The surface we are looking at today is a few strands and an adjoining loop on an EfeO-type cupredoxin-like domain-containing protein from an Actinomycetota bacterium. Our starting nanobody covered the loop with its CDRs and framework, and reached along the strands with CDR3.

Here is the target: MFFVATRATLNISSTAFDKSRIVIARNGVLTIRNADRKPYVLTIGATPLTVRAKSSASLRLPQKGTFSIVCAKWPSLVATVVVK

And here is the starting nanobody: QVQLQESGGGLVQAGGSLRLSCAASGRTSGILIMGWFRQAPGKEREFVATINWRNGNTYYTDSVKGRFTISRDNAKNTVYLQMNSLKPDDTAVYYCAAVAPYRDSSGEPGVKSYWGQGTQVTVSS

Co-folded model of the target and the binder:
């Protein structure tokens, strides 16, 4: 049996996420931590999220489903979030 | 699940032009982003240009703005890079990249990036 986390973190270093897939509960909070010296504009599902250099940003995920995390400038920044 | 094949590289004099092509094959429905990256010897791979596959919005690194143009042919699942006013500093291996849906061996859906093998562009003075 596995508990579905209400908080989860993806870390960015070297223009890549530390995980390619993450699972979070509905209404959970996803935090993106950016260890790189450049900012990234991510799209999570249809929602933009800017993560400044050496900083973090968070997003609440209210709807169940499978969503992409992508960055238009950096195809290596790609992951999948499953909201249960 | 997506295969990328670059073409159009070569040797050209400074001030000249080249046109790169990258054809996507395999499971190409749902492509989100395609684009070009480059890597010179001893340097990190760097962003050159990308295009959002659905709305056509384009993005360029500053050093190529006004000289390079990214475009697409949706019917051929092909992205192009028109490179004008080439400089020796543009010398690199140019890689095509795509972001597209994928399913793992268990059938679970996801998104991942795909990369071509690269095509050499050499600009001589």
């Amino acid at each position: 049996m596995f508990f579905v986390a209400t908080r989860a973190t993806l870390n960015i270093s070297s223009t890549a996420f530390d995980k390619s897939r993450i699972v979070i509960a509905r209404n959970g909070v996803l935090t993106i931590r950016n260890a790189d010296r450049k900012p990234y504009v991510l799209t999570i599902g249809a929602t933009p999220l800017t993560v400044r250099a050496k900083s973090s940003a968070s997003l609440r995920l209210p709807q169940k489903g499978t969503f992409s995390i992508v960055c238009a400038k950096w195809p290596s920044l790609v992951a999948t979030v499953v909201v249960k | 699940q997506v295969q990328l094949q670059e073409s159009g590289g070569g040797l050209v004099q400074a001030g000249g032009s080249l046109r790169l092509s990258c054809a996507a094959s395999g499971r190409t429905s749902g492509i989100l982003i395609m684009g070009w990256f480059r890597q010179a010897p001893g340097k990190e791979r760097e962003f050159v240009a990308t295009i959002n596959w659905r709305n056509g919005n384009t993005y360029y690194t500053d050093s190529v703005k006004g000289r390079f143009t990214i475009s697409r042919d949706n019917a051929k699942n092909t992205v192009y890079l028109q490179m004008n006013s080439l400089k020796p500093d543009d010398t690199a291996v140019y890689y095509c990249a795509a972001v597209a849906p994928y399913r793992d061996s268990s059938g679970e859906p996801g998104v991942k990036s795909y990369w071509g093998q690269g095509t050499q562009v050499t600009v001589s003075s």

Every structure you will hear about was modeled, and every binding outcome predicted from those models rather than measured. Numbering runs sequentially along each chain, without an antibody scheme. All mutations were in the nanobody, and each design was built on and compared with the best so far, which I'll call the reference.

We began in CDR3 with V99F+K112W. Val99 rested on target Pro75, while Lys112 grazed target Val78. The pair ranked far worse. No reliable pose emerged, so crowding by the two aromatic rings is only a guess, and neither could be singled out.

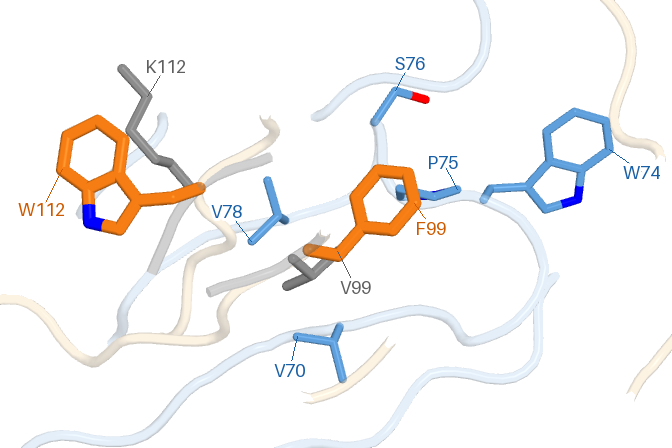
V99F+K112W is overlaid on the earlier pose near Pro75 and Val78, with old side chains gray, new ones orange and target residues blue. Throughout, dashed lines are the polar contacts of just the one model drawn; a bond that most other predictions lack is treated as absent in the text.

Next came R54N+V111W. Arg54 in CDR2 had no stable contact; Val111 in CDR3 lay against target Ser68 and Val78, its backbone hydrogen-bonded to Thr80. This design was predicted to improve binding greatly and became the reference. Asn54 stayed uninvolved, while Trp111 kept the hydrogen bond and spread over target Thr66, Phe67, Ser68 and Thr80. A broad ring plausibly suited these strands, though this design alone could not separate the mutations.

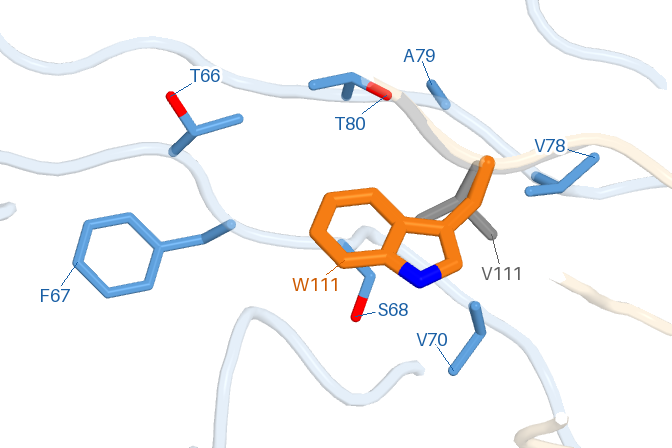
V111W is shown with target Thr66, Phe67, Ser68 and Thr80.

T50R replaced a CDR2 threonine that hydrogen-bonded to the backbone of target Ala72. It was computed to be strongly unfavorable. Arginine leaned on Ala72 without that bond, and the nanobody's Tyr59 lost contact there. Its Ser113 gained a hydrogen bond to target Pro75, apparently too little compensation.

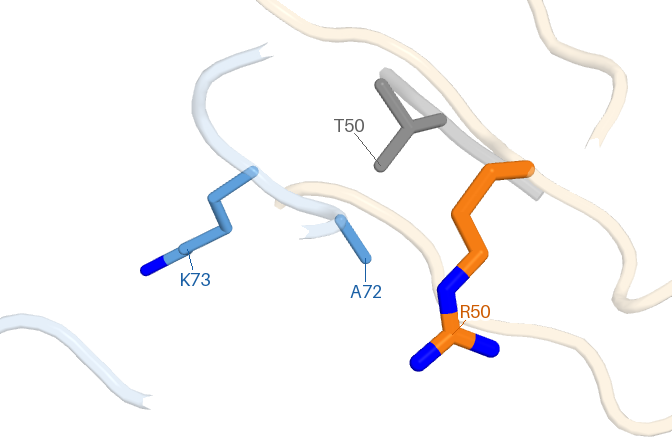
T50R is shown with target Ala72 and Lys73.

In V99P+D104S, the valine on target Pro75 changed along with a CDR3 aspartate that brushed target Arg21. The design ranked much worse. Ser104 made no lasting contact. Pro99 reached target Val70, Pro75 and Val78, and nanobody Glu108 formed a salt bridge with Arg21, but Ser113 and Trp115 came off Pro75, and Ile33 shifted from target Val70 to Ala72. Proline may have distorted the fit.

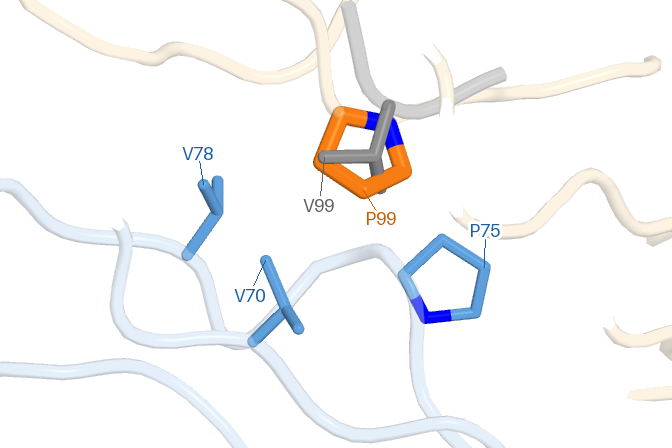
V99P is shown with target Val70, Pro75 and Val78.

G30S+W111P altered a CDR1 glycine with no steady partner and the tryptophan lying across the strands. The pair was predicted to impair binding severely. Ser30 found no partner either. Pro111 touched target Ser68, Val70, Val78 and Ala79 but gave up Thr66, Phe67 and Thr80. Proline has neither a broad ring face nor a backbone NH to donate, which probably mattered.

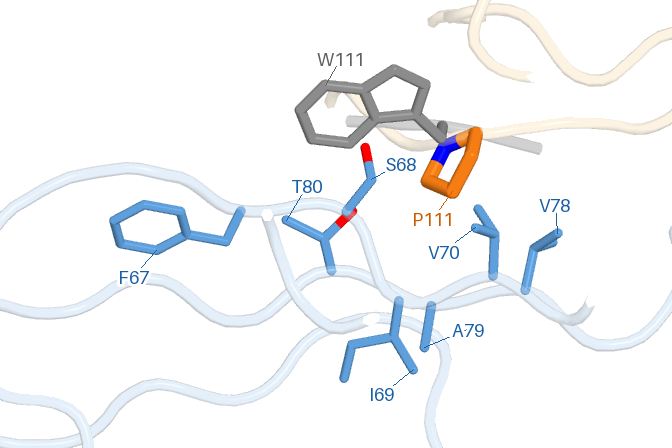
W111P is shown with target Phe67, Ser68, Val70, Val78, Ala79 and Thr80.

Then we had I33A, at a CDR1 isoleucine nestled against target Val70. It ranked far below the reference. Alanine no longer held any contact, suggesting that this hydrophobic spot needed a side chain long enough to reach it.

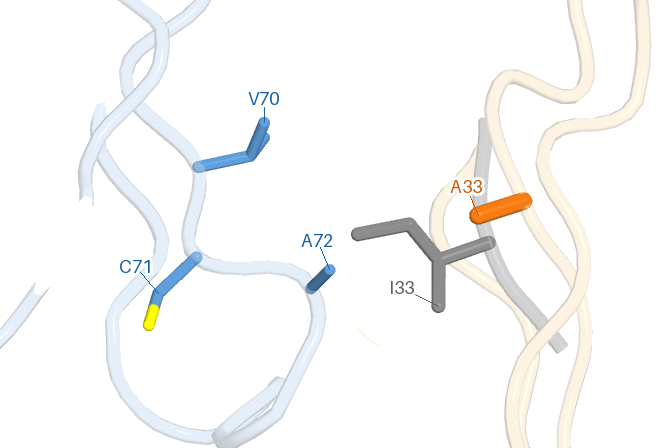
I33A is shown with target Val70, Cys71 and Ala72.

D104G+K112H involved two CDR3 residues that only skimmed the target, at Arg21 and Val78 respectively. Together they were computed to be unfavorable. Gly104 lost its light touch and His112 kept its own; such small changes left the result unexplained.

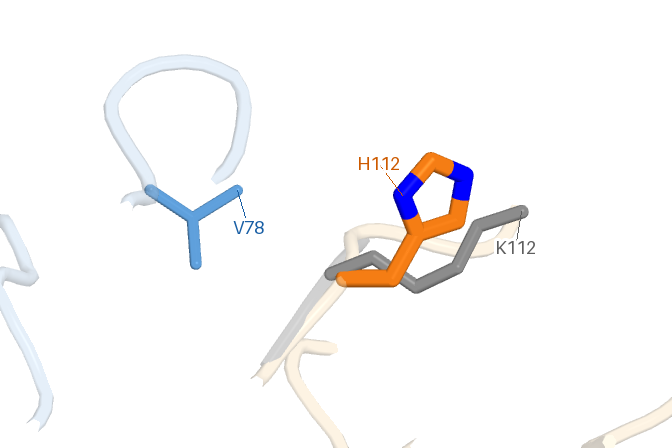
K112H is shown with target Val78.

With E108D+S113G we stayed in CDR3, where Glu108 just reached target Arg21 and Ser113 sat against target Pro75. This design ranked worse. Asp108 made a backbone hydrogen bond with Arg21, but Gly113 only brushed Pro75 and Val78. Lost packing or a floppier loop could have outweighed the new bond.

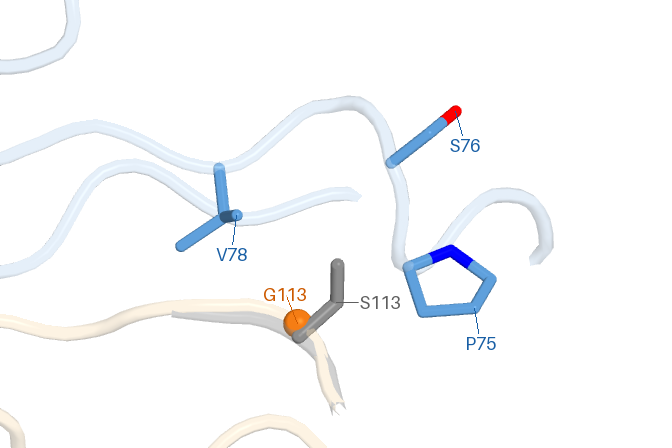
S113G is shown with target Pro75, Ser76 and Val78.

G110Y put a ring where a CDR3 glycine had lightly touched target Arg21 and Thr80. The computed effect was very unfavorable. Tyrosine settled against Arg21, but nanobody Pro109 lost its backbone hydrogen bond to that arginine, and Ser113 and Trp115 left target Pro75. The loop may have needed glycine's compactness or flexibility to lie properly.

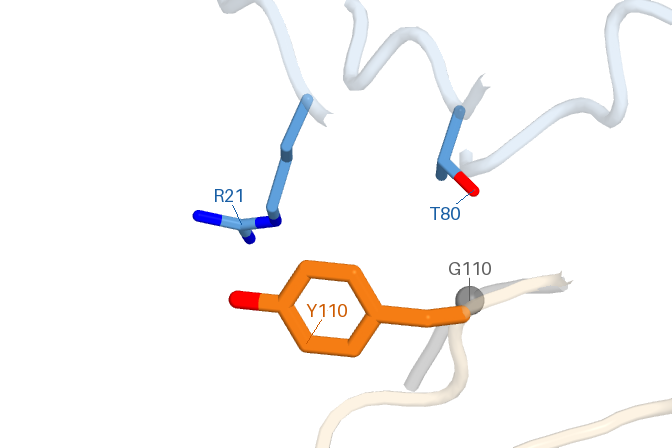
G110Y is shown with target Arg21 and Thr80.

T50D took us back to the threonine bonded to target Ala72. A large impairment of binding was predicted. The complex could not be modeled with confidence; perhaps a carboxylate, which normally cannot donate a hydrogen bond, was a poor substitute for the hydroxyl.

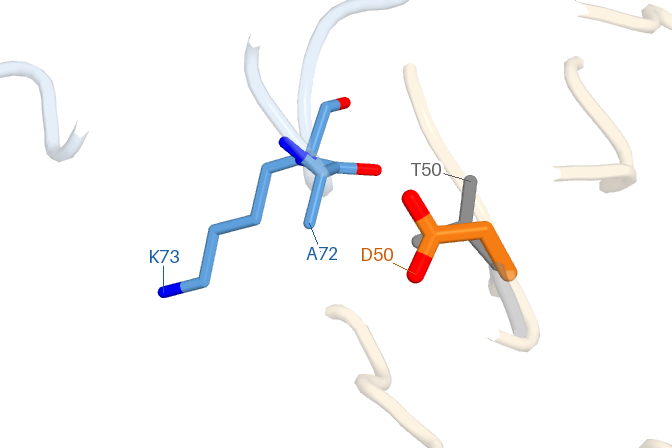
T50D is overlaid on the earlier pose beside target Ala72 and Lys73.

T50Y exchanged that same hydrogen-bonding threonine for tyrosine, and ranked worse. The ring rested on target Ala72 without bonding to it, and nanobody Tyr59 lost its contact there. Ile33 gained packing on Ala72 and Ser113 a hydrogen bond to target Pro75, yet a hydroxyl carried so far out seemed unable to do threonine's job.

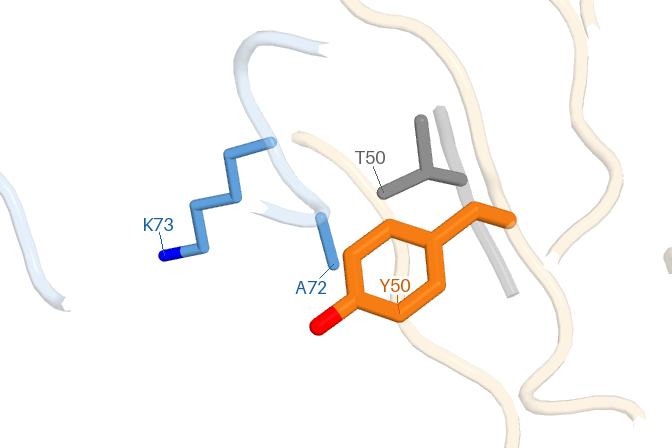
T50Y is shown with target Ala72 and Lys73.

W111V returned the tryptophan covering target Thr66, Phe67, Ser68 and Thr80 to valine, leaving nanobody Asn54 in place. This was computed to be highly unfavorable. Valine kept the backbone bond to Thr80 but packed only against Ser68 and Val78. That tied the earlier gain to tryptophan, most likely through its wider coverage.

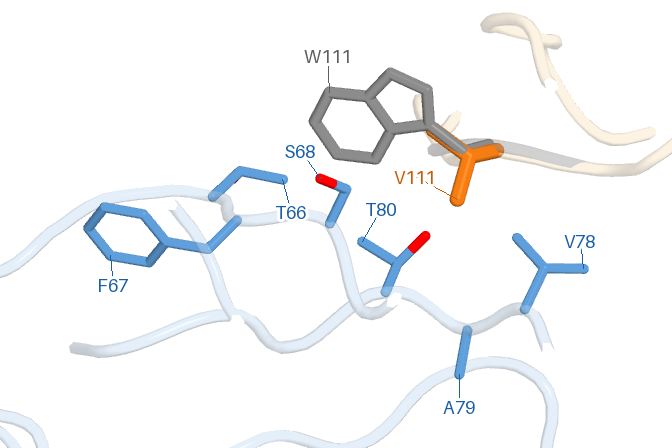
W111V is shown with target Thr66, Phe67, Ser68, Val78 and Thr80.

Now consider N52E, at a CDR2 asparagine with no consistent contact. It was predicted to improve binding and was carried forward. Glutamate reached target Ala72. No salt bridge appeared for it, so the extra length may have been what helped.

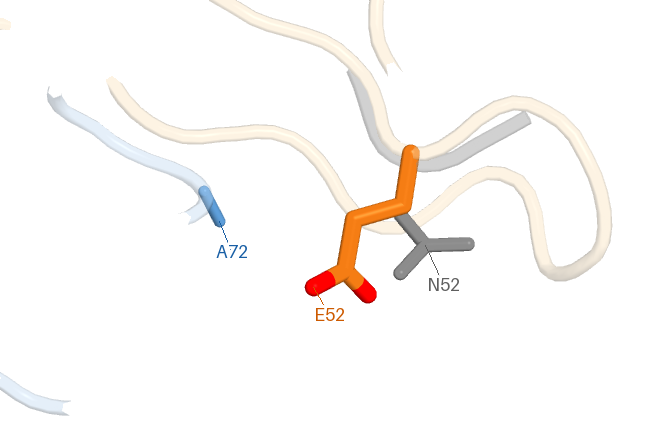
N52E is shown with target Ala72.

P109L changed the CDR3 proline whose backbone was hydrogen-bonded to target Arg21. It ranked better, giving us a new reference. Leucine preserved the bond and added packing against target Thr66, presumably extending the patch that nanobody Trp111 covered.

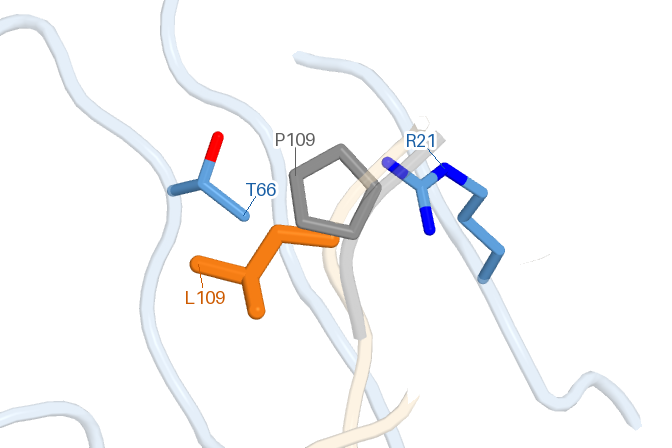
P109L is shown with target Arg21 and Thr66.

On this background, T50Y again replaced the threonine bonded to target Ala72. This time it ranked far worse. Tyrosine lay against target Ala72 and Lys73 without the hydrogen bond, while nanobody Glu52 lost Ala72 and Tyr59 lost both. The ring appeared to crowd out its neighbors.

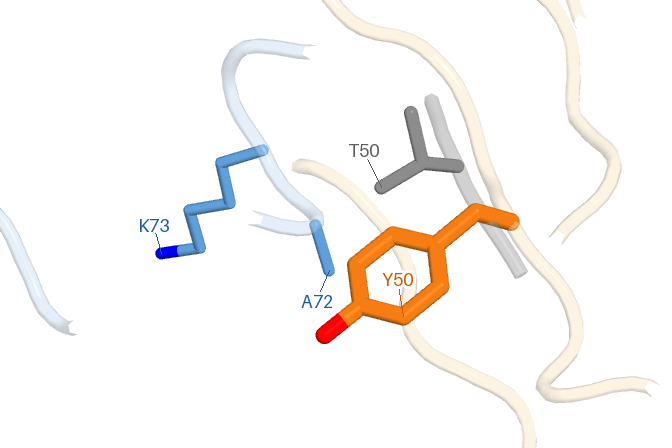
T50Y is shown with target Ala72 and Lys73.

Y59Q addressed the CDR2 tyrosine resting on target Ala72 and Lys73. It was predicted to impair binding. Glutamine scarcely reached either, and framework Phe37 slipped off target Trp74. A flat ring probably covered this loop better than a flexible amide.

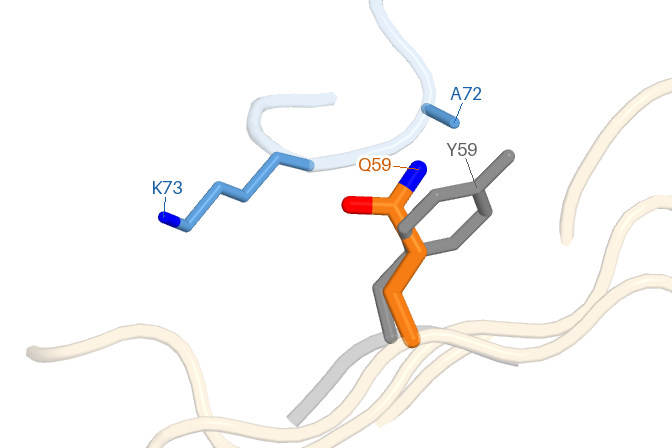
Y59Q is shown with target Ala72 and Lys73.

In I33L+T50A, the isoleucine had packed against target Val70 and Ala72, and the threonine had bonded to Ala72. The combination was computed to be strongly unfavorable. Leu33 kept both contacts, but Ala50 hardly touched Ala72. Nanobody Glu52 lost Ala72 too, and framework Phe37 and Phe47 left target Trp74. The missing hydroxyl was the likelier cause, although leucine was never tried alone.

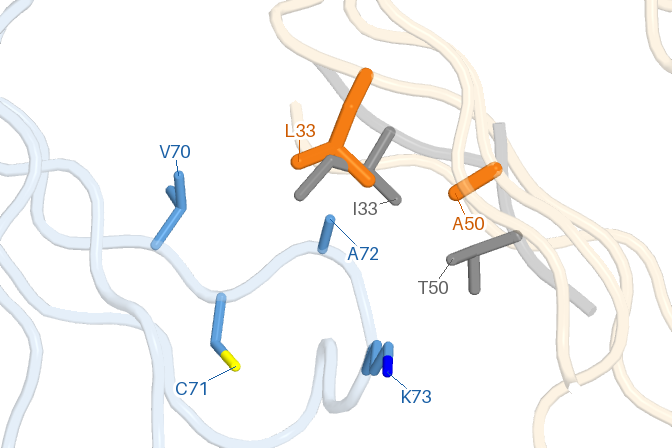
I33L+T50A is shown with target Val70, Cys71, Ala72 and Lys73.

The best design, then, carried N52E+R54N+P109L+V111W. It ranked far better than the start, with a confidently predicted interface.

Here is its sequence: QVQLQESGGGLVQAGGSLRLSCAASGRTSGILIMGWFRQAPGKEREFVATIEWNNGNTYYTDSVKGRFTISRDNAKNTVYLQMNSLKPDDTAVYYCAAVAPYRDSSGELGWKSYWGQGTQVTVSS

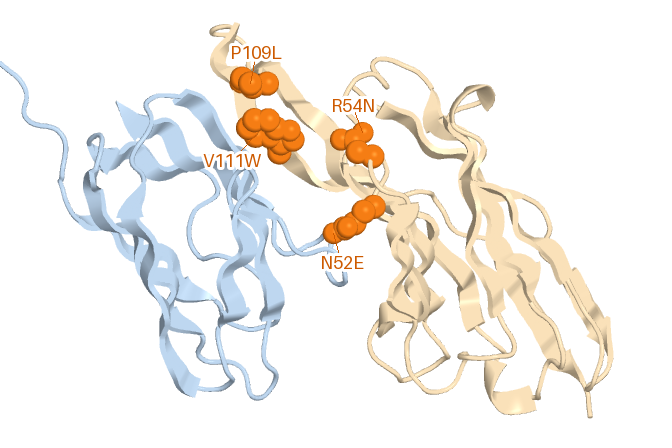
The final complex has the target in pale blue, the nanobody in pale orange and the mutated side chains as orange spheres.

So what did this target want? On its strands, the predictions favored broad coverage: tryptophan at nanobody position 111 across Thr66, Phe67, Ser68 and Thr80, leucine at 109 reaching Thr66, and glycine between them. Backbone hydrogen bonds to target Thr80 and Arg21, and a salt bridge from nanobody Glu108 to Arg21, accompanied that packing.

Around target Val70, Ala72 and Lys73, they favored a sizable aliphatic residue at nanobody position 33, the short hydrogen-bonding threonine at 50, glutamate's reach at 52 and an aromatic ring at 59. Framework Phe37 and Phe47 covered target Trp74, while the nanobody's compact Ala97, Val99 and Ser113 surrounded target Pro75.

They argued against replacing nanobody Thr50, shrinking 33 or 111, adding bulk at 110 and, less certainly because those mutations came paired, phenylalanine or proline at 99. New contacts were predicted to pay off when the existing hydrogen bonds survived and the neighbors stayed in place.